Target, a DUF4345 domain-containing protein from Frankia: MDDDRERRLAILCQLTGATCVAISAFHLALGTNRTVLGAGDVTASVDSHERFVLTIFGGYGLAWLRAARGRPVAVDEVRALSALMAAGGASRLISLAHRGRPHWFHLLLAGVEFALPAATIALTHGELPAGTRDVRPREDGAIA

Starting nanobody: EVQLVESGGGLVQAGGSLRLSCVASGITLSTLALAWYRQPPGNERDWVATINLVDSDYADSVKGRFTVSRDNAKNTLYLQMNSLEPEDTATYYCWDEYNNIWGQGTLVTVSS

Predicted complex (target, then binder):
């Protein structure tokens, strides 16, 4: 992977991870009624379930951050995390098919949940899985 | 104008310590992605350490001996290098990955 692609991948991973952690914290702090758009006044069972899921989502965000903390970026971990995001996006299509159109924001999220995996595929195309953190990034030009 | 300037390099005996500084001017150092790299004489540049908002990581060859940190008030990235070995001899560069700005480098020479 050239240095610019690895840099962009690292930034994407860190922004994605930070966003997931922030979303988790936001939902836990404000509660399900105020954070899940279109939900209205949810039952205690739904709220309990939602808080658990969003906590796990925060951990998912931390996994993105850890995948990009060293160099080279852990491409095998990024690909796995991206596949999970795409699977999550696909699960929203199941909801659409069975329950119909949700609040527009959830459709926007589905778009993001497919766009981010596509971006990681584009940035990691042709890469072998990272084996060690001592693998040196290649520099082919002048220092900028 | 925007630049990163490394300092703190020099000649040190094996087993010694140095602290490198990287001061940014004209821009605020990124909180997302900052790194130290080094280029040994006659070799390609190697990753040394990365620090982001929540964590830091190190190349296996320097783990336990080097510590990366930042001081946001001084807009400065640091690399504390302890238990230096001759193999650590290199020009050390800081890199703001988010803004894609490299420093000019500071030479570290470790004598046996």
């Amino acid at each position: 992977m050239d240095d610019d692609r690895e840099r962009r991948l690292a930034i994407l991973c860190q922004l994605t991870g930070a966003t997931c952690v922030a979303i988790s914290a936001f939902h836990l702090a404000l509660g399900t009624n105020r954070t899940v758009l279109g939900a209205g006044d949810v039952t205690a069972s739904v709220d309990s379930h939602e808080r658990f899921v969003l906590t796990i989502f925060g951990g998912y965000g931390l996994a993105w951050l850890r995948a990009a903390r060293g160099r080279p970026v852990a491409v095998d971990e990024v690909r796995a995390l991206s596949a999970l995001m795409a699977a999550g996006g696909a699960s929203r299509l199941i909801s659409l098919a069975h329950r119909g159109r949700p609040h527009w924001f959830h459709l926007l999220l589905a778009g993001v949940e497919f766009a981010l995996p596509a971006a990681t595929i584009a940035l990691t195309h042709g890469e072998l899985p990272a084996g060690t953190r001592d693998v040196r990034p290649r520099e082919d030009g002048a220092i900028a | 104008e925007v630049q990163l300037v490394e300092s703190g390099g020099g000649l040190v005996q094996a087993g010694g310590s140095l602290r490198l500084s990287c001061v940014a001017s004209g821009i605020t150092l990124s909180t997302l992605a900052l790194a130290w790299y080094r280029q040994p004489p006659g070799n390609e540049r190697d990753w040394v350490a990365t620090i982001n908002l929540v964590d830091s990581d190190y190349a296996d060859s320097v783990k336990g001996r080097f510590t990366v940190s930042r001081d946001n008030a001084k807009n400065t990235l640091y690399l504390q290098m302890n238990s230096l070995e001759p193999e650590d001899t290199a020009t050390y560069y800081c890199w703001d990955e988010y803004n894609n700005i490299w420093g000019q480098g500071t030479l570290v020479t470790v004598s046996s």

The site combined the target's helical residues R7, I11, L15 and L65 with a loop carrying R69, G70 and R71. The nanobody began with CDR3 against R7 and I11, and CDR2 against L65 and R69. Residues are numbered sequentially along each chain, without an antibody scheme. All structures and effects came from computed comparisons, and none was measured.

## Trial 1: positions 55 and 100

Swapping D to M at position 55 and N to D at position 100 was predicted to stabilize the complex. In CDR2, D55 had formed a salt bridge with target R69, whereas M55 lay against R66 and R69, whose long side chains offer nonpolar surface. In CDR3, D100 kept the contact with target R7, possibly helped by its negative charge. The binder also repositioned, and neither swap could be credited alone. Both entered the current lead.

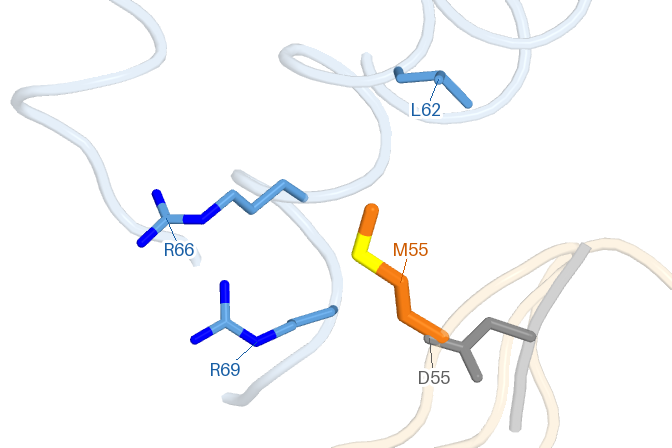
D to M at position 55 near target L62, R66 and R69, with the old side chain gray, the new one orange and the target blue. Here and below, any dashes link polar atoms that lie close in one sampled model; only those that persist from model to model count as bonds in the text.

## Trial 2: position 53

L to F at position 53 left predicted stability about the same. This CDR2 leucine had only grazed target A18. The larger ring rested against it, but the added contact brought no clear benefit, and L53 stayed.

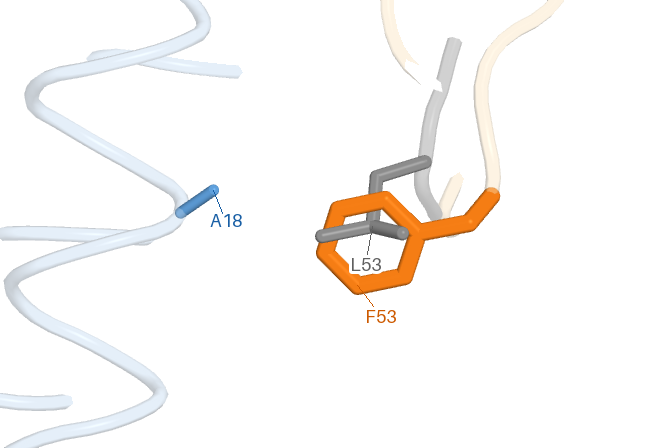
L to F at position 53 near target A18, with the old binder overlaid on the new pose.

## Trial 3: positions 50 and 57

T to E at position 50 with D to T at position 57 was predicted to destabilize the complex greatly, and the variant could not be placed reliably. Both original CDR2 residues had touched target R69, with D57 also forming a salt bridge to it and contacting G70. Losing that charge pair or crowding position 50 may have been responsible. Both swaps were dropped.

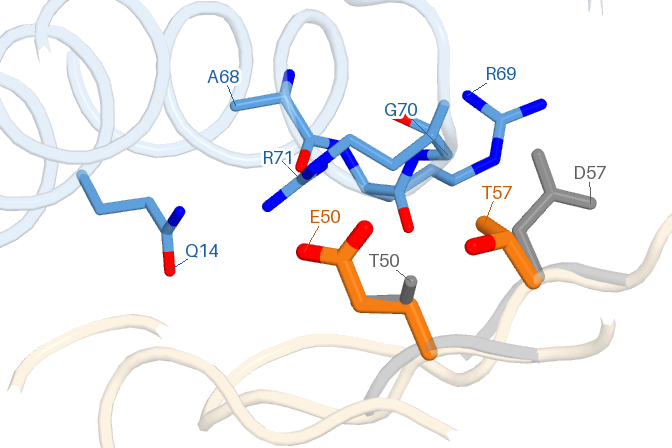
T to E at position 50 and D to T at position 57, overlaid on the earlier pose near target R69, G70 and R71.

## Trial 4: position 97

A large destabilization was predicted for E to R at position 97, with the binding arrangement left uncertain. In CDR3, E97 had made a backbone hydrogen bond to target R7 and a salt bridge with R71. Reversing its charge probably turned attraction into repulsion among these arginines. E97 was retained.

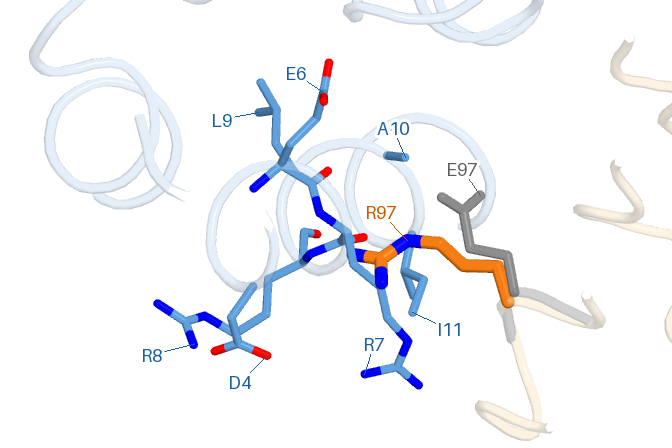
E to R at position 97, overlaid on the earlier pose near target R7, A10 and I11.

## Trial 5: position 53

L to I at position 53 was predicted to stabilize the complex. Isoleucine settled against target A18, and binder E97 gained a hydrogen bond to target Q14. Phenylalanine had reached A18 without benefit, so isoleucine's branching near the backbone may have mattered more, perhaps by shaping CDR2. I53 joined the current lead.

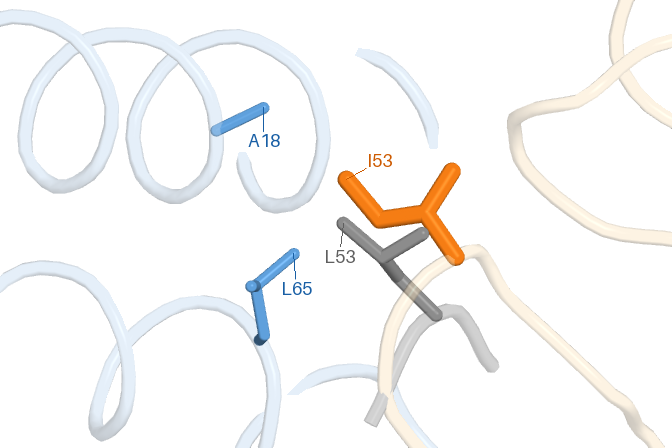
L to I at position 53 near target A18 and L65.

## Trial 6: positions 98 and 99

Combining Y to L at position 98 with N to H at position 99 lowered predicted stability. In CDR3, L98 preserved tyrosine's backbone hydrogen bond to target R7 and its contact with I11, while H99 lost asparagine's faint touch on R7. Binder D100 came near the like-charged target D4, and binder E97 lost its bond to Q14. Either change could have contributed, and the pair was set aside.

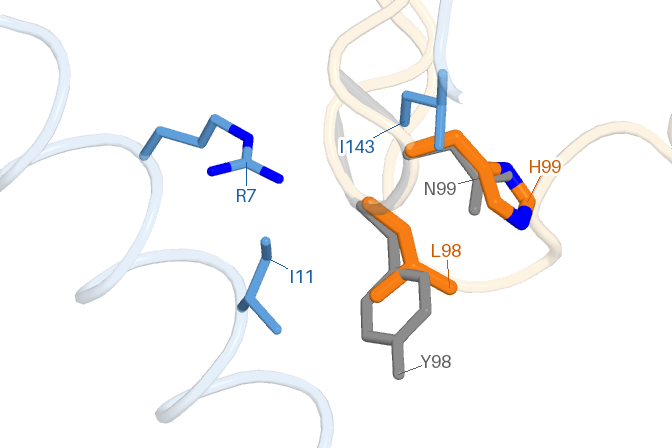
Y to L at position 98 and N to H at position 99 near target R7 and I11, with the old binder overlaid on the new pose.

## Trial 7: positions 53 and 99

I to L at position 53 with N to H at position 99 was predicted to destabilize the complex. L53 no longer held the contact with target A18, and H99, like asparagine, only brushed target R7. The binder moved and its E97 bond to target Q14 disappeared, consistent with undoing trial 5, although histidine's share was unresolved. Neither swap was kept.

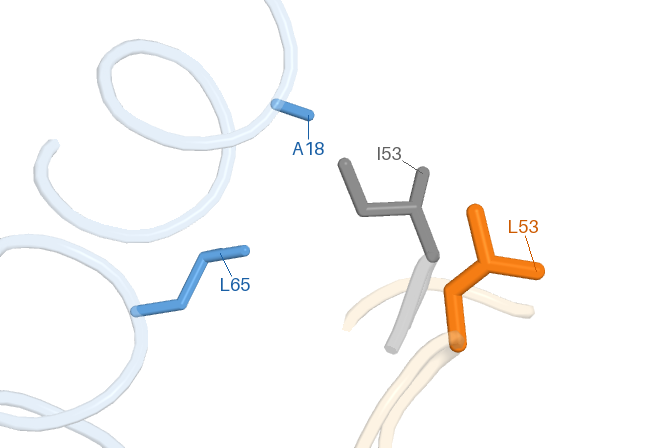
I to L at position 53 near target A18 and L65.

## Trial 8: positions 55 and 98

With M to D at position 55 and Y to F at position 98, the modelled complex was less stable. D55 traded methionine's packing against target L65, R66 and R69 for salt bridges to both arginines. F98 kept tyrosine's contacts and added target L15, but binder E97 lost its bond to Q14. Exposed salt bridges compete with water and may not have repaid the lost packing. The current lead stood.

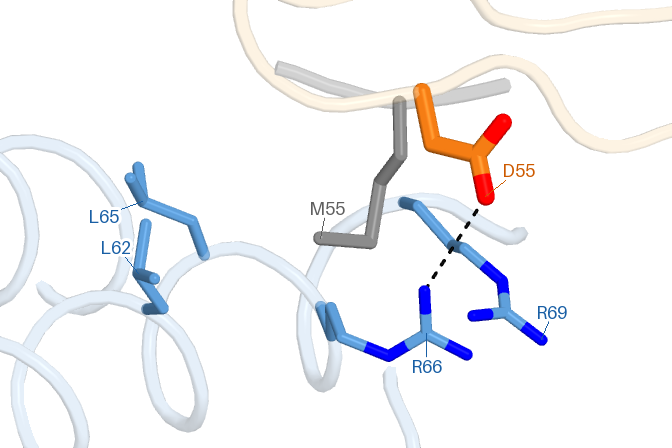
M to D at position 55 near target L65, R66 and R69.

## Trial 9: positions 33 and 98

A to G at position 33 with Y to L at position 98 made little difference to predicted stability. In CDR1, A33 had skimmed target Q14 and R71, whereas G33 formed a backbone hydrogen bond to Q14. L98 maintained the contacts with target R7 and I11. Opposing effects may have cancelled, and neither swap was adopted.

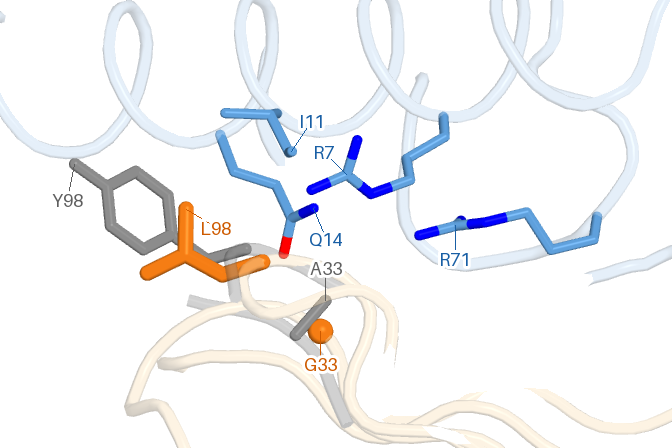
A to G at position 33 and Y to L at position 98 near target R7, I11, Q14 and R71.

## Trial 10: position 98

On its own, Y to L at position 98 was predicted to destabilize the complex. Leucine still engaged target R7 and I11, but binder E97 lost its bond to Q14. Leucine's cost therefore seemed indirect, and G33 may have offset it in trial 9. Y98 remained.

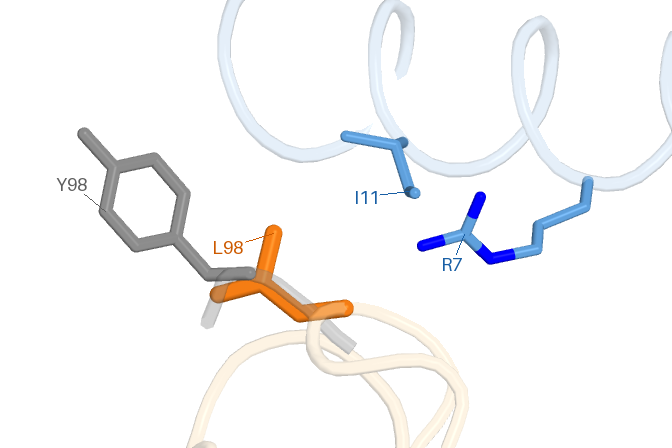
Y to L at position 98 near target R7 and I11.

## Trial 11: positions 95 and 98

Predicted stability fell sharply with W to Y at position 95 and Y to S at position 98. In CDR3, tryptophan's broad ring had lain against target R7, which Y95 scarcely reached. The small, polar S98 kept the backbone bond to R7 but lost target I11, and binder E97 let go of Q14. Shrinking both side chains probably removed too much packing, and both swaps were discarded.

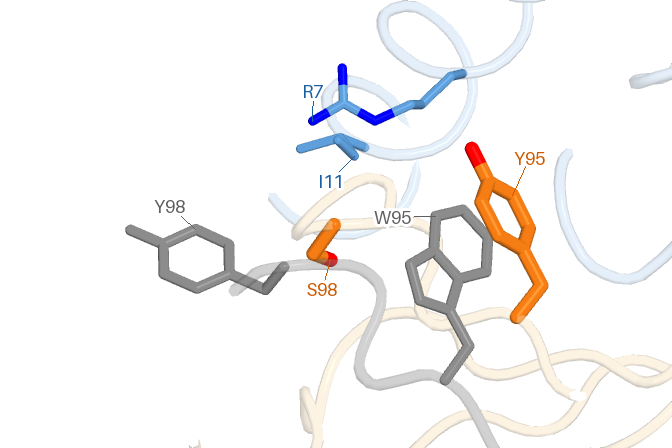
W to Y at position 95 and Y to S at position 98 near target R7 and I11.

## Trial 12: positions 52 and 56

N to Q at position 52 with S to R at position 56 was predicted to destabilize the complex strongly. In CDR2, Q52 replaced asparagine's light contacts with a hydrogen bond to the backbone of target L65. R56, like serine, was only marginally in touch with target R69, but brought a like charge near it. Binder M55 gained target L62 while binder V54 lost L65, suggesting a disturbed loop. Neither swap was carried forward.

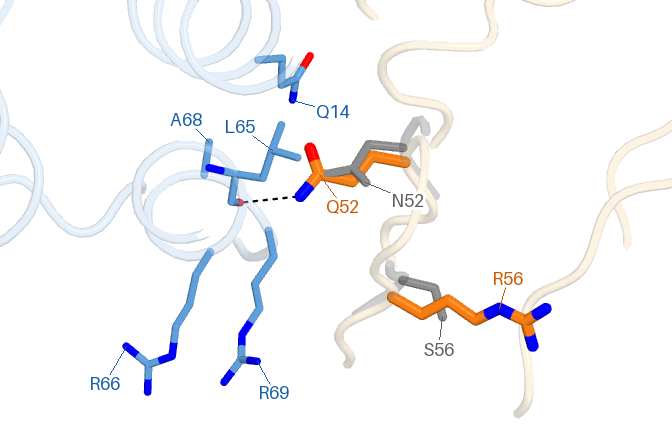
N to Q at position 52 and S to R at position 56 near target L65, R66 and R69.

## Trial 13: positions 53 and 57

I to G at position 53 with D to E at position 57 gave a much less stable predicted complex. E57 preserved aspartate's contacts, including the salt bridge with target R69, whereas G53 lost target A18. The binder shifted, separating its V54 from target L65 and its E97 from Q14. Glycine may have loosened CDR2, though the longer acid could also have displaced it. The current lead was unchanged.

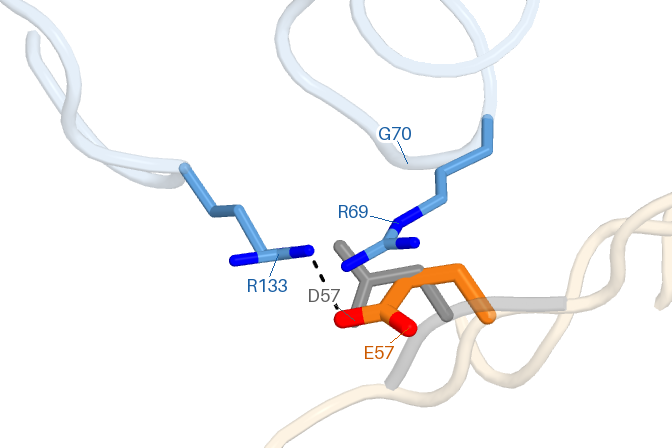
D to E at position 57 near target R69, G70 and R133.

## Trial 14: position 99

N to H at position 99 alone was predicted to destabilize the complex. Both residues merely grazed target R7, so direct contacts explained little, but the binder moved and its E97 lost the bond to target Q14. Histidine may thus have contributed to the losses in trials 6 and 7. N99 stayed.

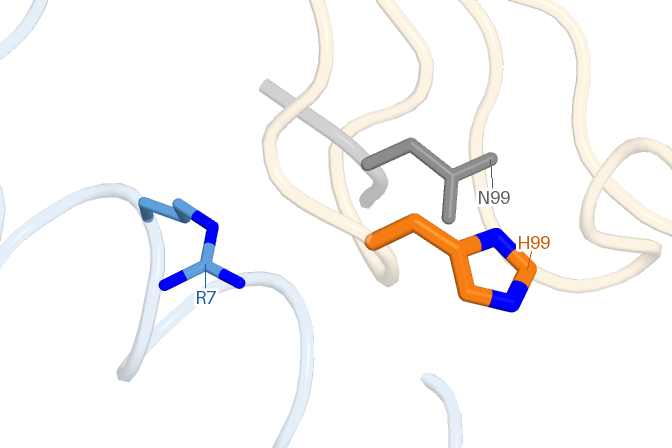
N to H at position 99 near target R7.

## Trial 15: positions 31 and 98

T to P at position 31 with Y to L at position 98 raised predicted stability. Neither threonine nor proline at this CDR1 position touched the target consistently, and L98 kept the contacts with target R7 and I11. Since L98 alone had been unfavorable, proline apparently made the difference in this pairing. Contacts did not explain why, though proline may have stiffened CDR1. Both swaps entered the current lead.

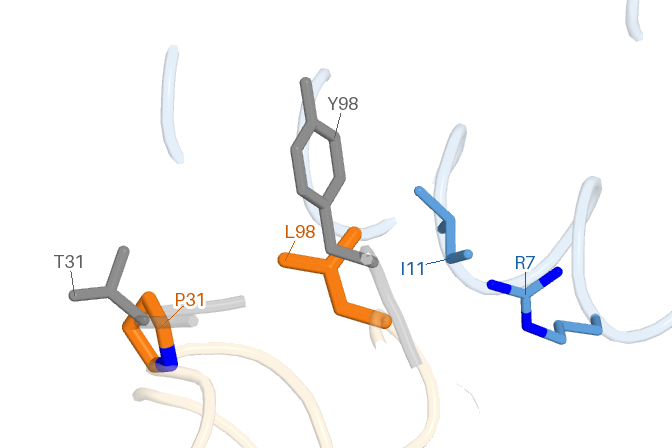
T to P at position 31 and Y to L at position 98, with target R7 and I11.

## Trial 16: position 56

S to R at position 56 was predicted to destabilize the complex markedly. Like serine, arginine hardly touched target R69, and binder E97 lost its bond to Q14. As in trial 12, added positive charge near the target's arginines was a plausible cause. S56 was retained.

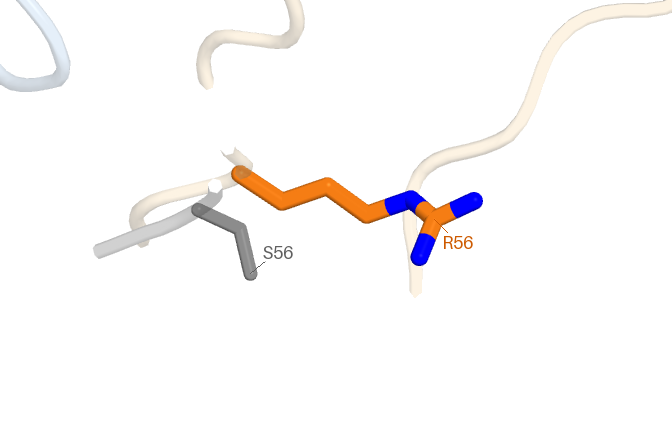
S to R at position 56, with no target residue close enough to be drawn.

## The final design

The best design came from trial 15 and carried P31, I53, M55, L98 and D100. Its interface was modelled with confidence, and its complex was predicted to be far more stable than the starting one.

Final nanobody: EVQLVESGGGLVQAGGSLRLSCVASGITLSPLALAWYRQPPGNERDWVATINIVMSDYADSVKGRFTVSRDNAKNTLYLQMNSLEPEDTATYYCWDELNDIWGQGTLVTVSS

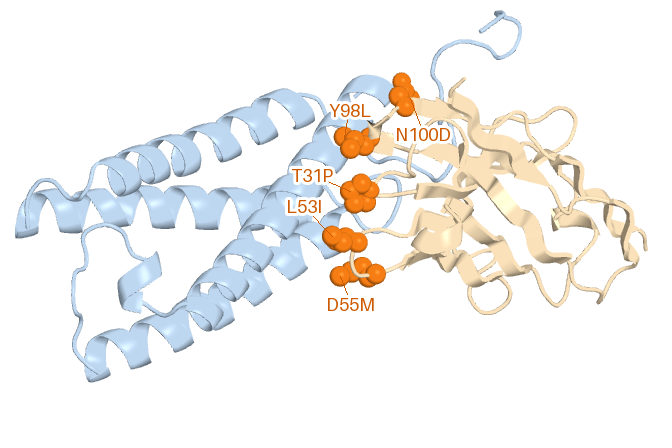
The final complex, with the target pale blue, the binder pale orange and side chains differing from the start as orange spheres.

## What the target wants

The predictions favored acids facing the target's arginines at binder position 97, against R71, and probably at 57, against R69. Binder E97 also hydrogen-bonded to target Q14, a link lost in most of the later destabilized variants.

Packing appeared to carry the rest. In CDR2, the preferred combination was branched I53, V54 and flexible M55, which ended up around target L62, L65, R66 and R69. In CDR3, it was a large aromatic at 95 against target R7 and a bulky nonpolar side chain at 98 against I11, with leucine an improvement only alongside P31.

The predictions argued against arginine at binder position 56 or 97 and histidine at 99. Shrinking 95 and 98 together was also unfavorable, as were E50 with T57 and G53 with E57. An extra contact or salt bridge did not by itself ensure greater predicted stability.